# Nanobody design review: an Imm30 family immunity protein

The surface this nanobody covers on its target, an Imm30 family immunity protein from Bacillaceae, is mostly helical, with a few loop residues. It mixes acidic side chains with aromatic and aliphatic ones. All structures here are modeled, so read every effect on binding as a prediction, not a measurement.

Target sequence: MDYTDVIHRLKDNRLMHSEQEIILFEEALEEVANTNDDHLIGQLMDVLDDETEQEEVMWGLIHIHTIEYLSGFSPKRGLKQMIAAVPMNIEKSREWMVILHYRILNHDDYRNLFIEALKEADIICKSVVLNLLEDIKDDNPSDFTDKVEEVKKGLCT

Starting nanobody: QVQLVESGGGLVQAGGSLRLSCTASGRTIRGMSLAWFRQAPGKERDRVSAIGLSSRRTWYHDSVKGRFTISRDNAKNTVYLQMNSLKPEDTAVYYCAALDLRSDSPSSEYGYWGQGTQVTVSS

This is the structural model for those sequences.
Amino acid sequence: MDYTDVIHRLKDNRLMHSEQEIILFEEALEEVANTNDDHLIGQLMDVLDDETEQEEVMWGLIHIHTIEYLSGFSPKRGLKQMIAAVPMNIEKSREWMVILHYRILNHDDYRNLFIEALKEADIICKSVVLNLLEDIKDDNPSDFTDKVEEVKKGLCT
Amino acid sequence: QVQLVESGGGLVQAGGSLRLSCTASGRTIRGMSLAWFRQAPGKERDRVSAIGLSSRRTWYHDSVKGRFTISRDNAKNTVYLQMNSLKPEDTAVYYCAALDLRSDSPSSEYGYWGQGTQVTVSS
């Protein structure tokens, strides 16, 4: 099925400057959630934007309706799409990328699959993602040092 | 657990300036949306200004637009409120508040609050 229209509606309304943009964004989110098509995850990563006026609504893109929900169908395939999307989106949505990786690191099963997916990524993806993980470690070393070092160690095997 | 501590309040003459600071401990403010609220005696607590995940996303109550500037410094774990051209009507206890978007169930309500700092603007 072609989801180009729903992805464009999410992108066009992602800054949510008006009530109408909020409504259109939320309607598109619900439409995506009803698809159950986990091949959309990479395109949904492109919608994230640090400049959104409605951070709570955009948070729904990560958890309730889209990225995390759809990744549940095939977690490793979902994580590979997330990783592949990071380099192109890092400038626009750096803070959302940090939030997403915080959530991945905090879940033991996802962290293990994340290591596997990251090993298969190209060198650019690995480099950008590792820099994000260093930021997370530096921001909260008591909670994340062991988790980030676990990922780094896993990449060497 | 996040602890928010405000500083920089005090007594100032009308037309003067103050800079409020809110420093977090226990957790980085990165990943948080932050705001300043104020409460004058006998009034409800009102949001004065807000700053999103990005330093570029700011909001100001109409009564303070052009006079107040919110900013954040994630490296110093601090959010600031620069208050210029102060008026007696700005007299209030000012509170720092945070919403942590890294949680499993963020709400529309700020979950973390400071104890407040008094700002008094004399005529």

Numbering is sequential along each chain and follows no antibody scheme. Each design is made from, and compared with, the best one so far, called the template.

## R30S + S107T

The R30S + S107T design is predicted to bind more weakly than the starting template. Neither has a reliable docking position, so contacts cannot explain the effect of these CDR1 and CDR3 mutations. Both are dropped.

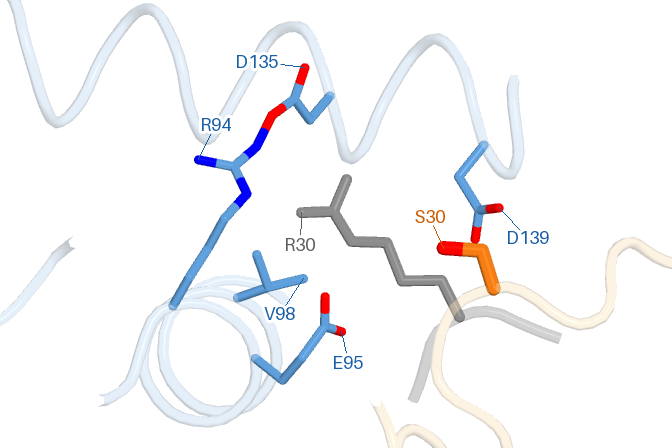
R30S near target Arg94, Glu95 and Asp139, with the old side chain gray, the new one orange and target residues blue. Each close-up shows one of several predicted models, with close polar atoms joined by dashes; some don't hold up in repeat predictions, and the text doesn't count them.

## S33W

With S33W, predicted binding improves over the template. The nanobody now docks in a defined way, its CDR1 tryptophan hydrogen-bonding to target Glu55 and lying against Glu55, Glu56 and Trp59. The broad indole probably supplies an anchor that serine is too small to provide. This becomes the template.

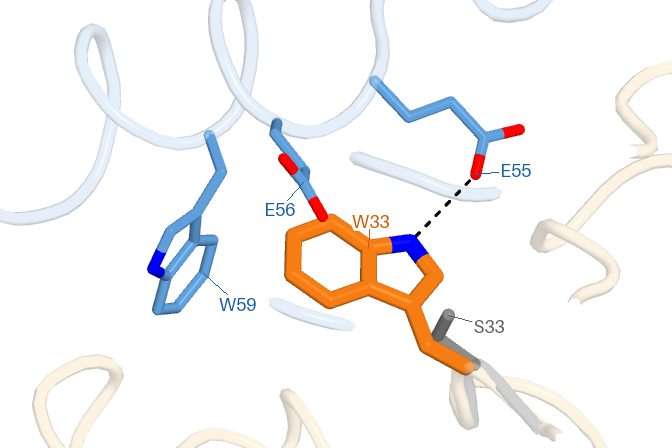
S33W beside target Glu55, Glu56 and Trp59, with the old binder superimposed on the new pose.

## G52R + R57Y

The G52R + R57Y design's modeled grip is far looser than before. In the template's CDR2, Gly52 only grazes target Glu55, while Arg57 forms a salt bridge with target Glu51 and hydrogen-bonds to the backbone of Glu51 and Thr52. The mutant has no dependable placement, and neither mutation can be blamed alone. The template stays.

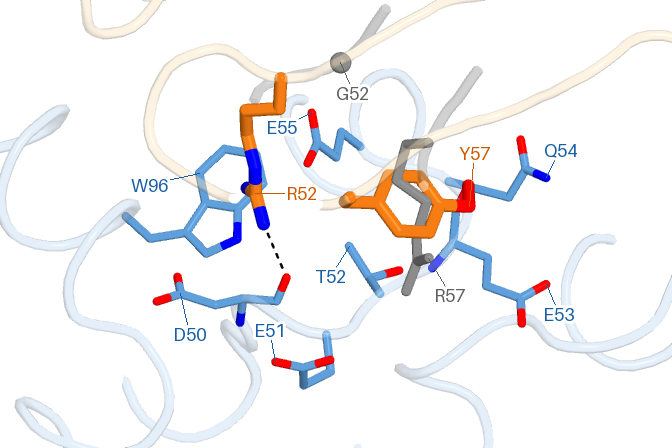
G52R and R57Y with target Asp50 through Glu55 and Trp96.

## R30S + W33T

R30S + W33T sends predicted binding sharply down. Binder Arg30 had salt bridges to target Glu95 and Asp139, though it sat near the like-charged Arg94, and binder Trp33 covered target Glu55, Glu56 and Trp59. Docking becomes uncertain, plausibly through loss of the indole, the charge or both. Neither mutation is kept.

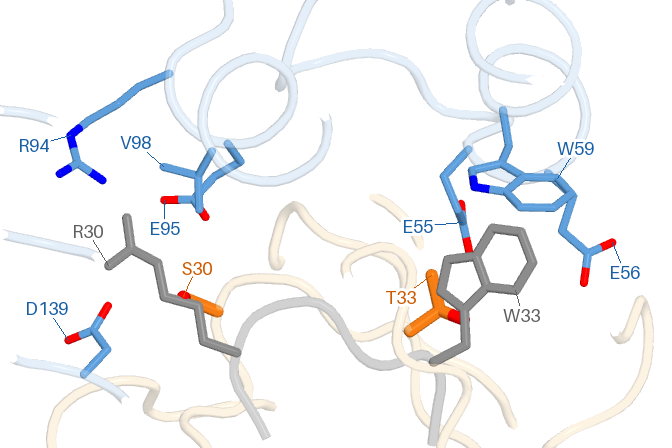
R30S and W33T with target Glu55, Trp59, Glu95 and Asp139.

## L53Y + P106T

Under L53Y + P106T, computed binding suffers badly. Template Leu53 in CDR2 nestles against target Glu55, Trp96 and Ile99, and Pro106 in CDR3 meets target His63. A bulkier residue 53 or a more flexible CDR3 might disturb that fit, but the mutant cannot be placed well enough to tell. The pair is discarded.

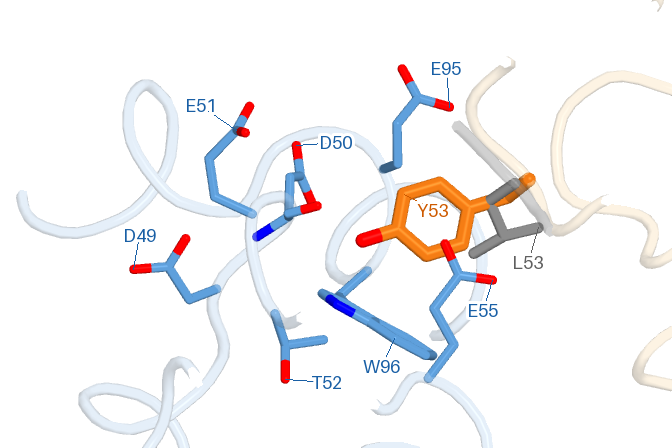
L53Y, superimposed on the earlier pose, near target Glu55, Glu95 and Trp96.

## G31S + R102I

Against the template, G31S + R102I is predicted to bind tighter. In CDR1, Ser31 meets target Tyr102, where glycine only brushed Ile99. In CDR3, Arg102 contacted target Ile99, Tyr102 and Asn106; isoleucine lies against Tyr102, Asn140, Asp143 and Phe144, whose aromatic rings likely suit a nonpolar partner.

The pose also shifts: binder Trp33 gains target Trp96 and Ile99, framework Arg47 pairs with target Glu55, and binder Arg30 loses target Glu95. Both mutations carry forward, their contributions unseparated here.

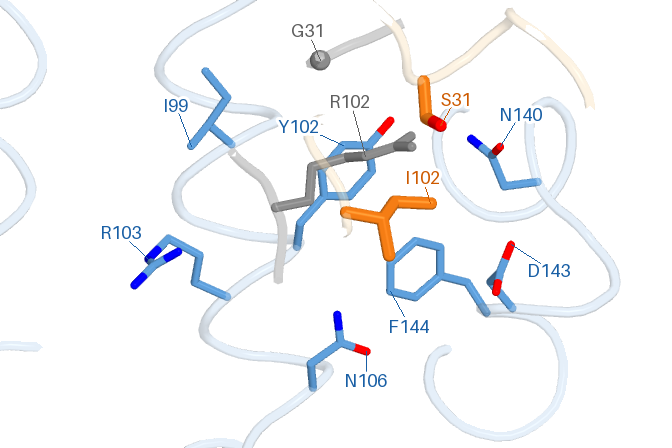
G31S and R102I with target Ile99, Tyr102, Asn140, Asp143 and Phe144.

## R30N + G52R

With R30N + G52R, predicted binding improves. Binder Asn30 keeps arginine's contact with target Asp139 and adds a hydrogen bond to its backbone. Where glycine offered almost nothing, binder Arg52 reaches the backbone of target Asp50 and Thr52 and forms a salt bridge with Glu55, a sensible match for this acidic patch. G52R fared poorly earlier with another partner and template, so context seems to matter. Both mutations join the template.

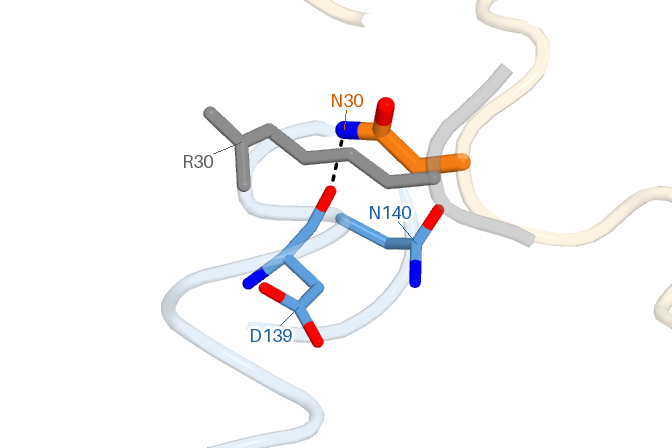
R30N beside target Asp139 and Asn140.

## L101P + S108N

The L101P + S108N design's expected grip is much looser. In CDR3, Pro101 retains leucine's contacts with target Ile99 and Tyr102 but loses Trp59, while residue 108 trades target Glu56 for Trp59. Binder Asn30 and Ser31 lose contacts too, although polar interactions appear elsewhere. Proline may distort the loop, but its effect is not isolated. The template is unchanged.

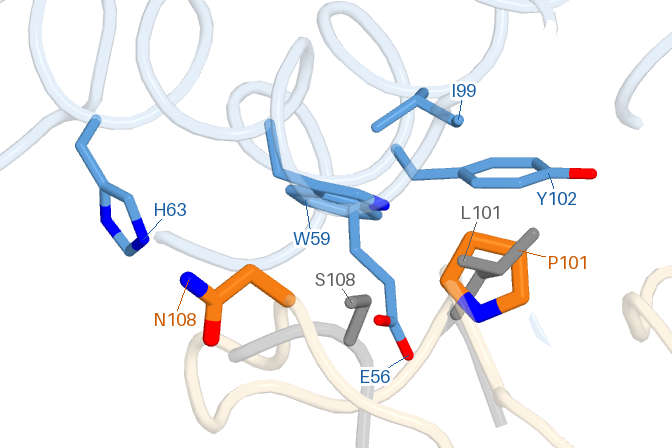
L101P and S108N with target Glu56, Trp59, Ile99 and Tyr102.

## I102Y + S108G

I102Y + S108G brings modeled binding down. The new tyrosine still meets target Tyr102 and Phe144 and hydrogen-bonds to Asp143, but isoleucine's backbone bond to target Asn106 is gone. Binder Gly108 scarcely reaches target Glu56, and binder Arg27 loses its salt bridge to target Asp143. Either mutation could be responsible, and neither is retained.

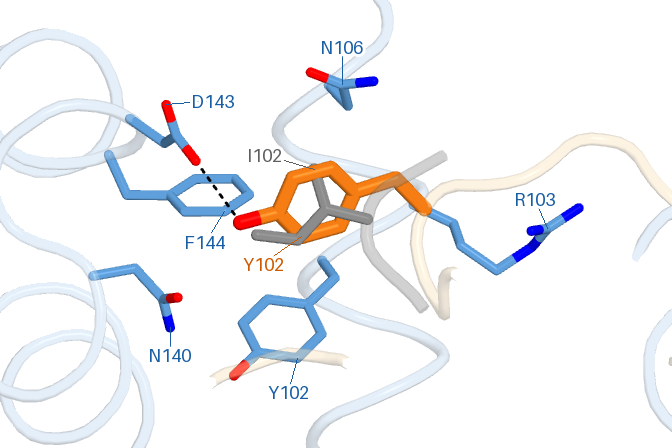
Binder I102Y among target Tyr102, Asn106, Asp143 and Phe144.

## R57S

As for R57S, predicted binding is essentially unaffected. Serine gives up arginine's salt bridges to target Asp50 and Glu51 and makes only glancing contact. Those bridges apparently add little net benefit, perhaps because water competes for the charges. The template keeps Arg57.

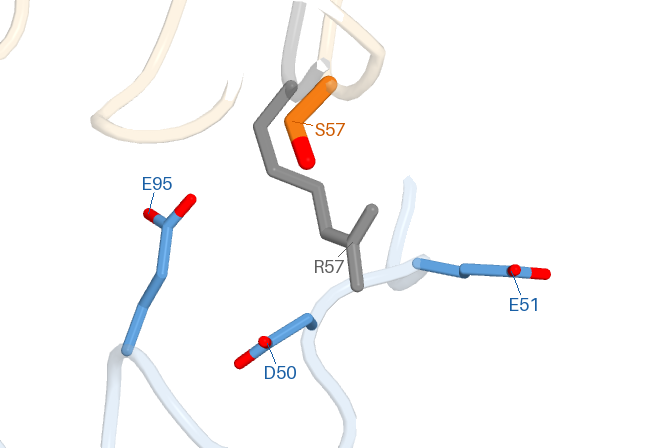
R57S near target Asp50, Glu51 and Glu95.

## I102R

The I102R reversion is predicted to bind far more weakly than the template. Without isoleucine against target Tyr102, Asp143 and Phe144, no convincing docking remains. This single change supports an uncharged, hydrophobic side chain here, despite the nearby aspartate. Binder Ile102 stays.

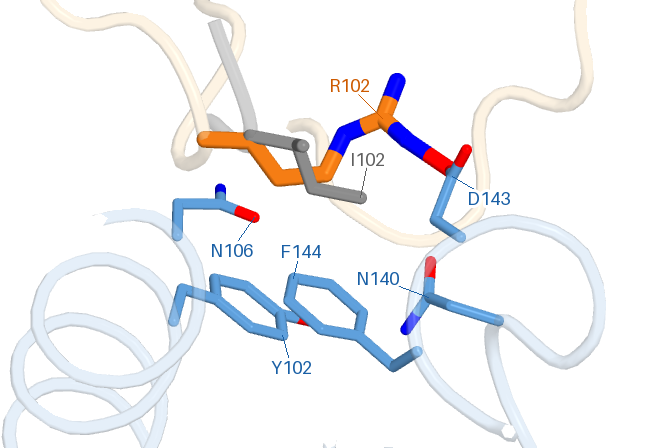
I102R with target Tyr102, Asn106, Asp143 and Phe144.

## R27V + L53I

With R27V + L53I, computed binding deteriorates greatly. Valine cannot reproduce the salt bridge from CDR1 Arg27 to target Asp143. Binder Leu53 touches target Glu95 and Val98 and bonds through its backbone to Glu95, an arrangement that isoleucine's branching might upset. With the mutant's placement unresolved, the cause remains open. Both are dropped.

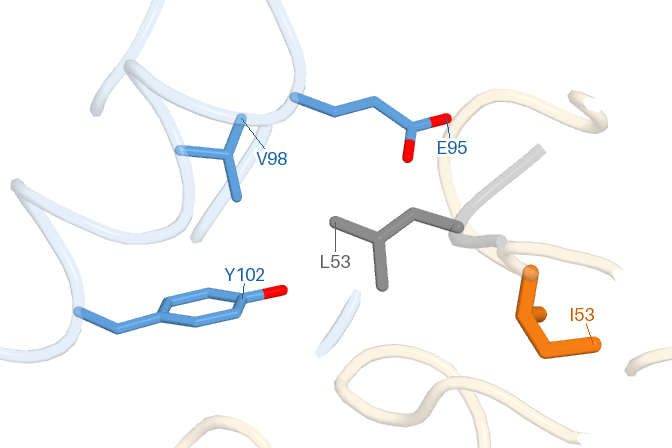
L53I, overlaid on the earlier pose, near target Glu95, Val98 and Tyr102.

## Y110H

The Y110H design's predicted hold is far looser than before. Tyr110 in CDR3 only skims target Glu55, so direct contacts do not explain why docking becomes unreliable. The tyrosine may support the loop's shape, and it remains in the template.

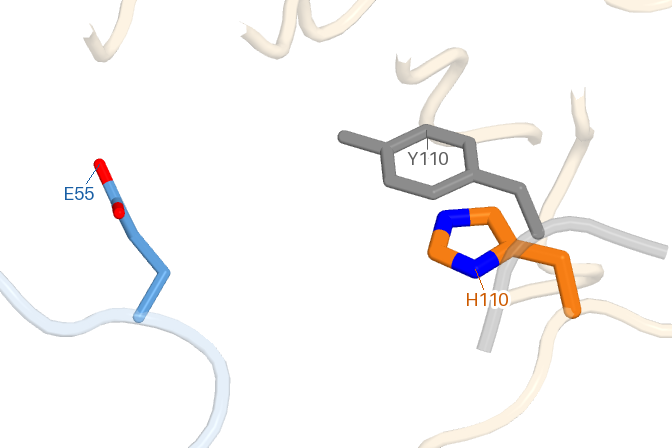
Y110H near target Glu55.

## R52N + L53F

R52N + L53F leaves modeled binding about flat. Binder Asn52 replaces arginine's salt bridge and backbone contacts with hydrogen bonds to target Glu55 and Glu95, while binder Phe53 extends to target Ile99 and Tyr102. CDR1 gains bonds to target Asn140, but framework Arg47 loses its salt bridge. Gains and losses seem to cancel, and the template stands.

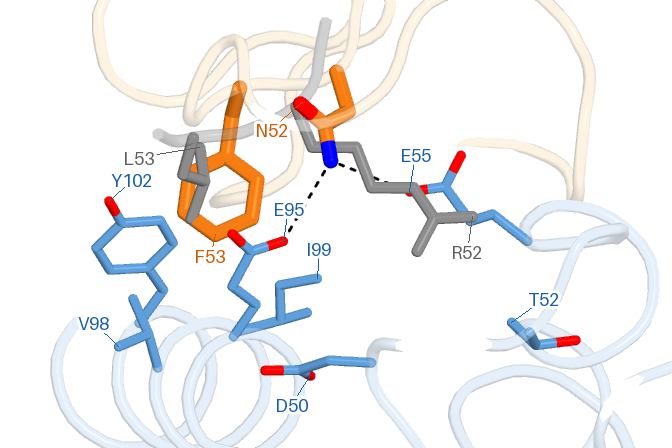
R52N and L53F with target Glu55, Glu95, Ile99 and Tyr102.

## R57Y

In the case of R57Y, predicted binding improves. Tyrosine forgoes arginine's salt bridges and rests against target Asp50, Glu51 and Glu95, while binder Arg52 switches its bridge from target Glu55 to Glu95. Since serine merely matched arginine, the ring's fit probably matters more than charge. Tyr57 is adopted, so the template now holds the G52R + R57Y pair that did badly before the pose shifted.

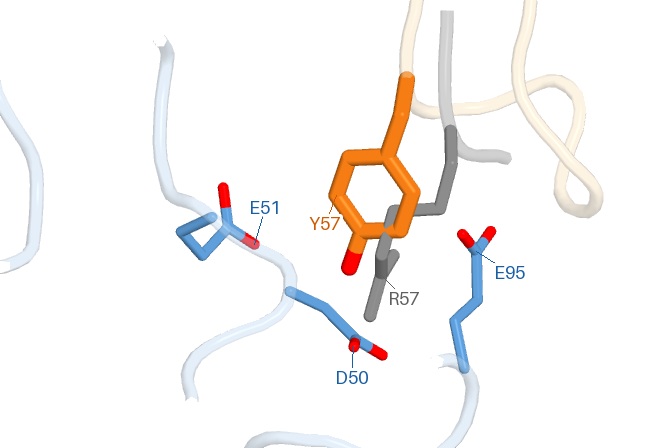
R57Y beside target Asp50, Glu51 and Glu95.

## T58A + S108Y

Compared with the template, T58A + S108Y is expected to bind tighter. Binder Ser108 hardly reached target Glu56, whereas tyrosine spreads across Glu55, Glu56 and Trp59 and hydrogen-bonds to Glu55. Binder Trp33 also gains target Trp59 and Ile99, though binder Arg27 loses its salt bridge. CDR2 position 58 makes no lasting contact in either form. Both mutations are kept.

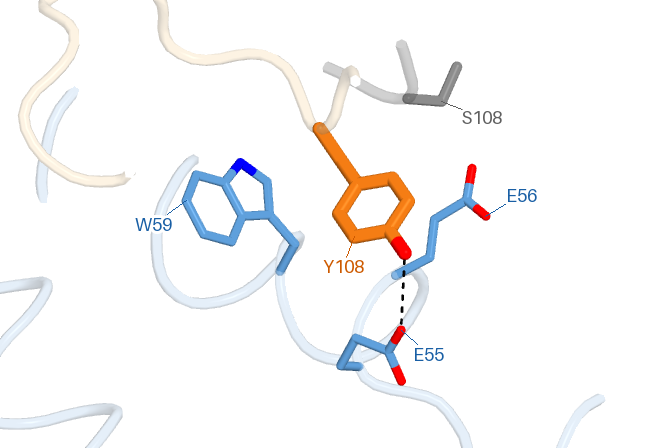
S108Y with target Glu55, Glu56 and Trp59.

## Y108S

With Y108S, predicted binding deteriorates. Serine touches only target Glu56, surrendering tyrosine's contacts with Glu55 and Trp59, and new salt bridges elsewhere evidently do not compensate. Because binder Ala58 is unchanged, this isolates a benefit from Tyr108, which stays.

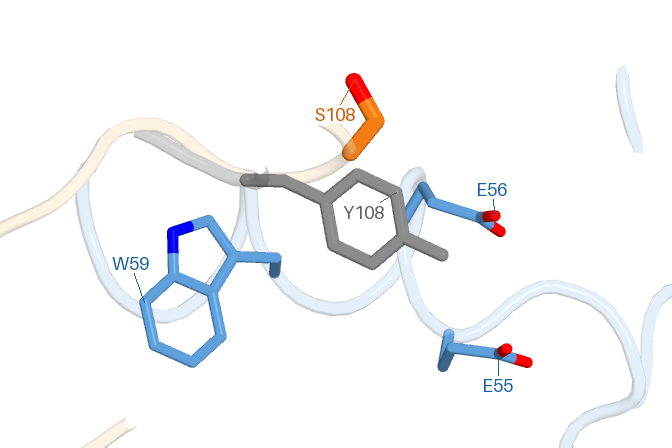
Y108S with target Glu55, Glu56 and Trp59.

## The resulting design

The best design overall is R30N + G31S + S33W + G52R + R57Y + T58A + R102I + S108Y. It is predicted to bind far better than the start, with a confidently modeled interface.

Final sequence: QVQLVESGGGLVQAGGSLRLSCTASGRTINSMWLAWFRQAPGKERDRVSAIRLSSRYAWYHDSVKGRFTISRDNAKNTVYLQMNSLKPEDTAVYYCAALDLISDSPSYEYGYWGQGTQVTVSS

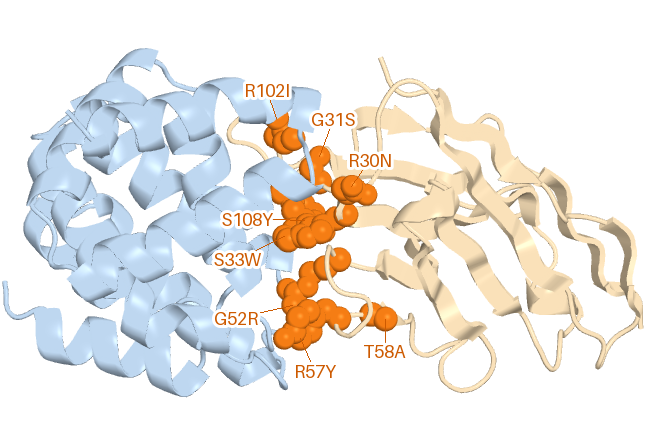
The final complex, with the target pale blue, the binder pale orange and side chains that differ from the start as orange spheres.

## What this target wants

The predictions favor aromatic and hydrophobic side chains, even on this acidic surface. Single mutations support four binder positions: Trp33 against target Glu55, Trp59, Trp96 and Ile99; Ile102 against target Tyr102 and Phe144; Tyr108 across target Glu55, Glu56 and Trp59; and Tyr57 along target Asp50 and Glu51.

Polar contacts accompany these, though their individual value is less certain. Binder Arg47, Arg52 and Arg56 pair with target Glu55, Glu95 and Glu51 respectively, and binder Asn30 bonds to the backbone of target Asp139. In the binder, Asn52 with Phe53 is a comparable alternative in the one setting tested.

The models argue against arginine at binder position 102, histidine at 110 and serine at 33 or 108. Proline at 101 and tyrosine or isoleucine at 53 are suspect, but appear only in paired mutations. Favor close packing over extra salt bridges, and revisit rejected mutations when the pose changes.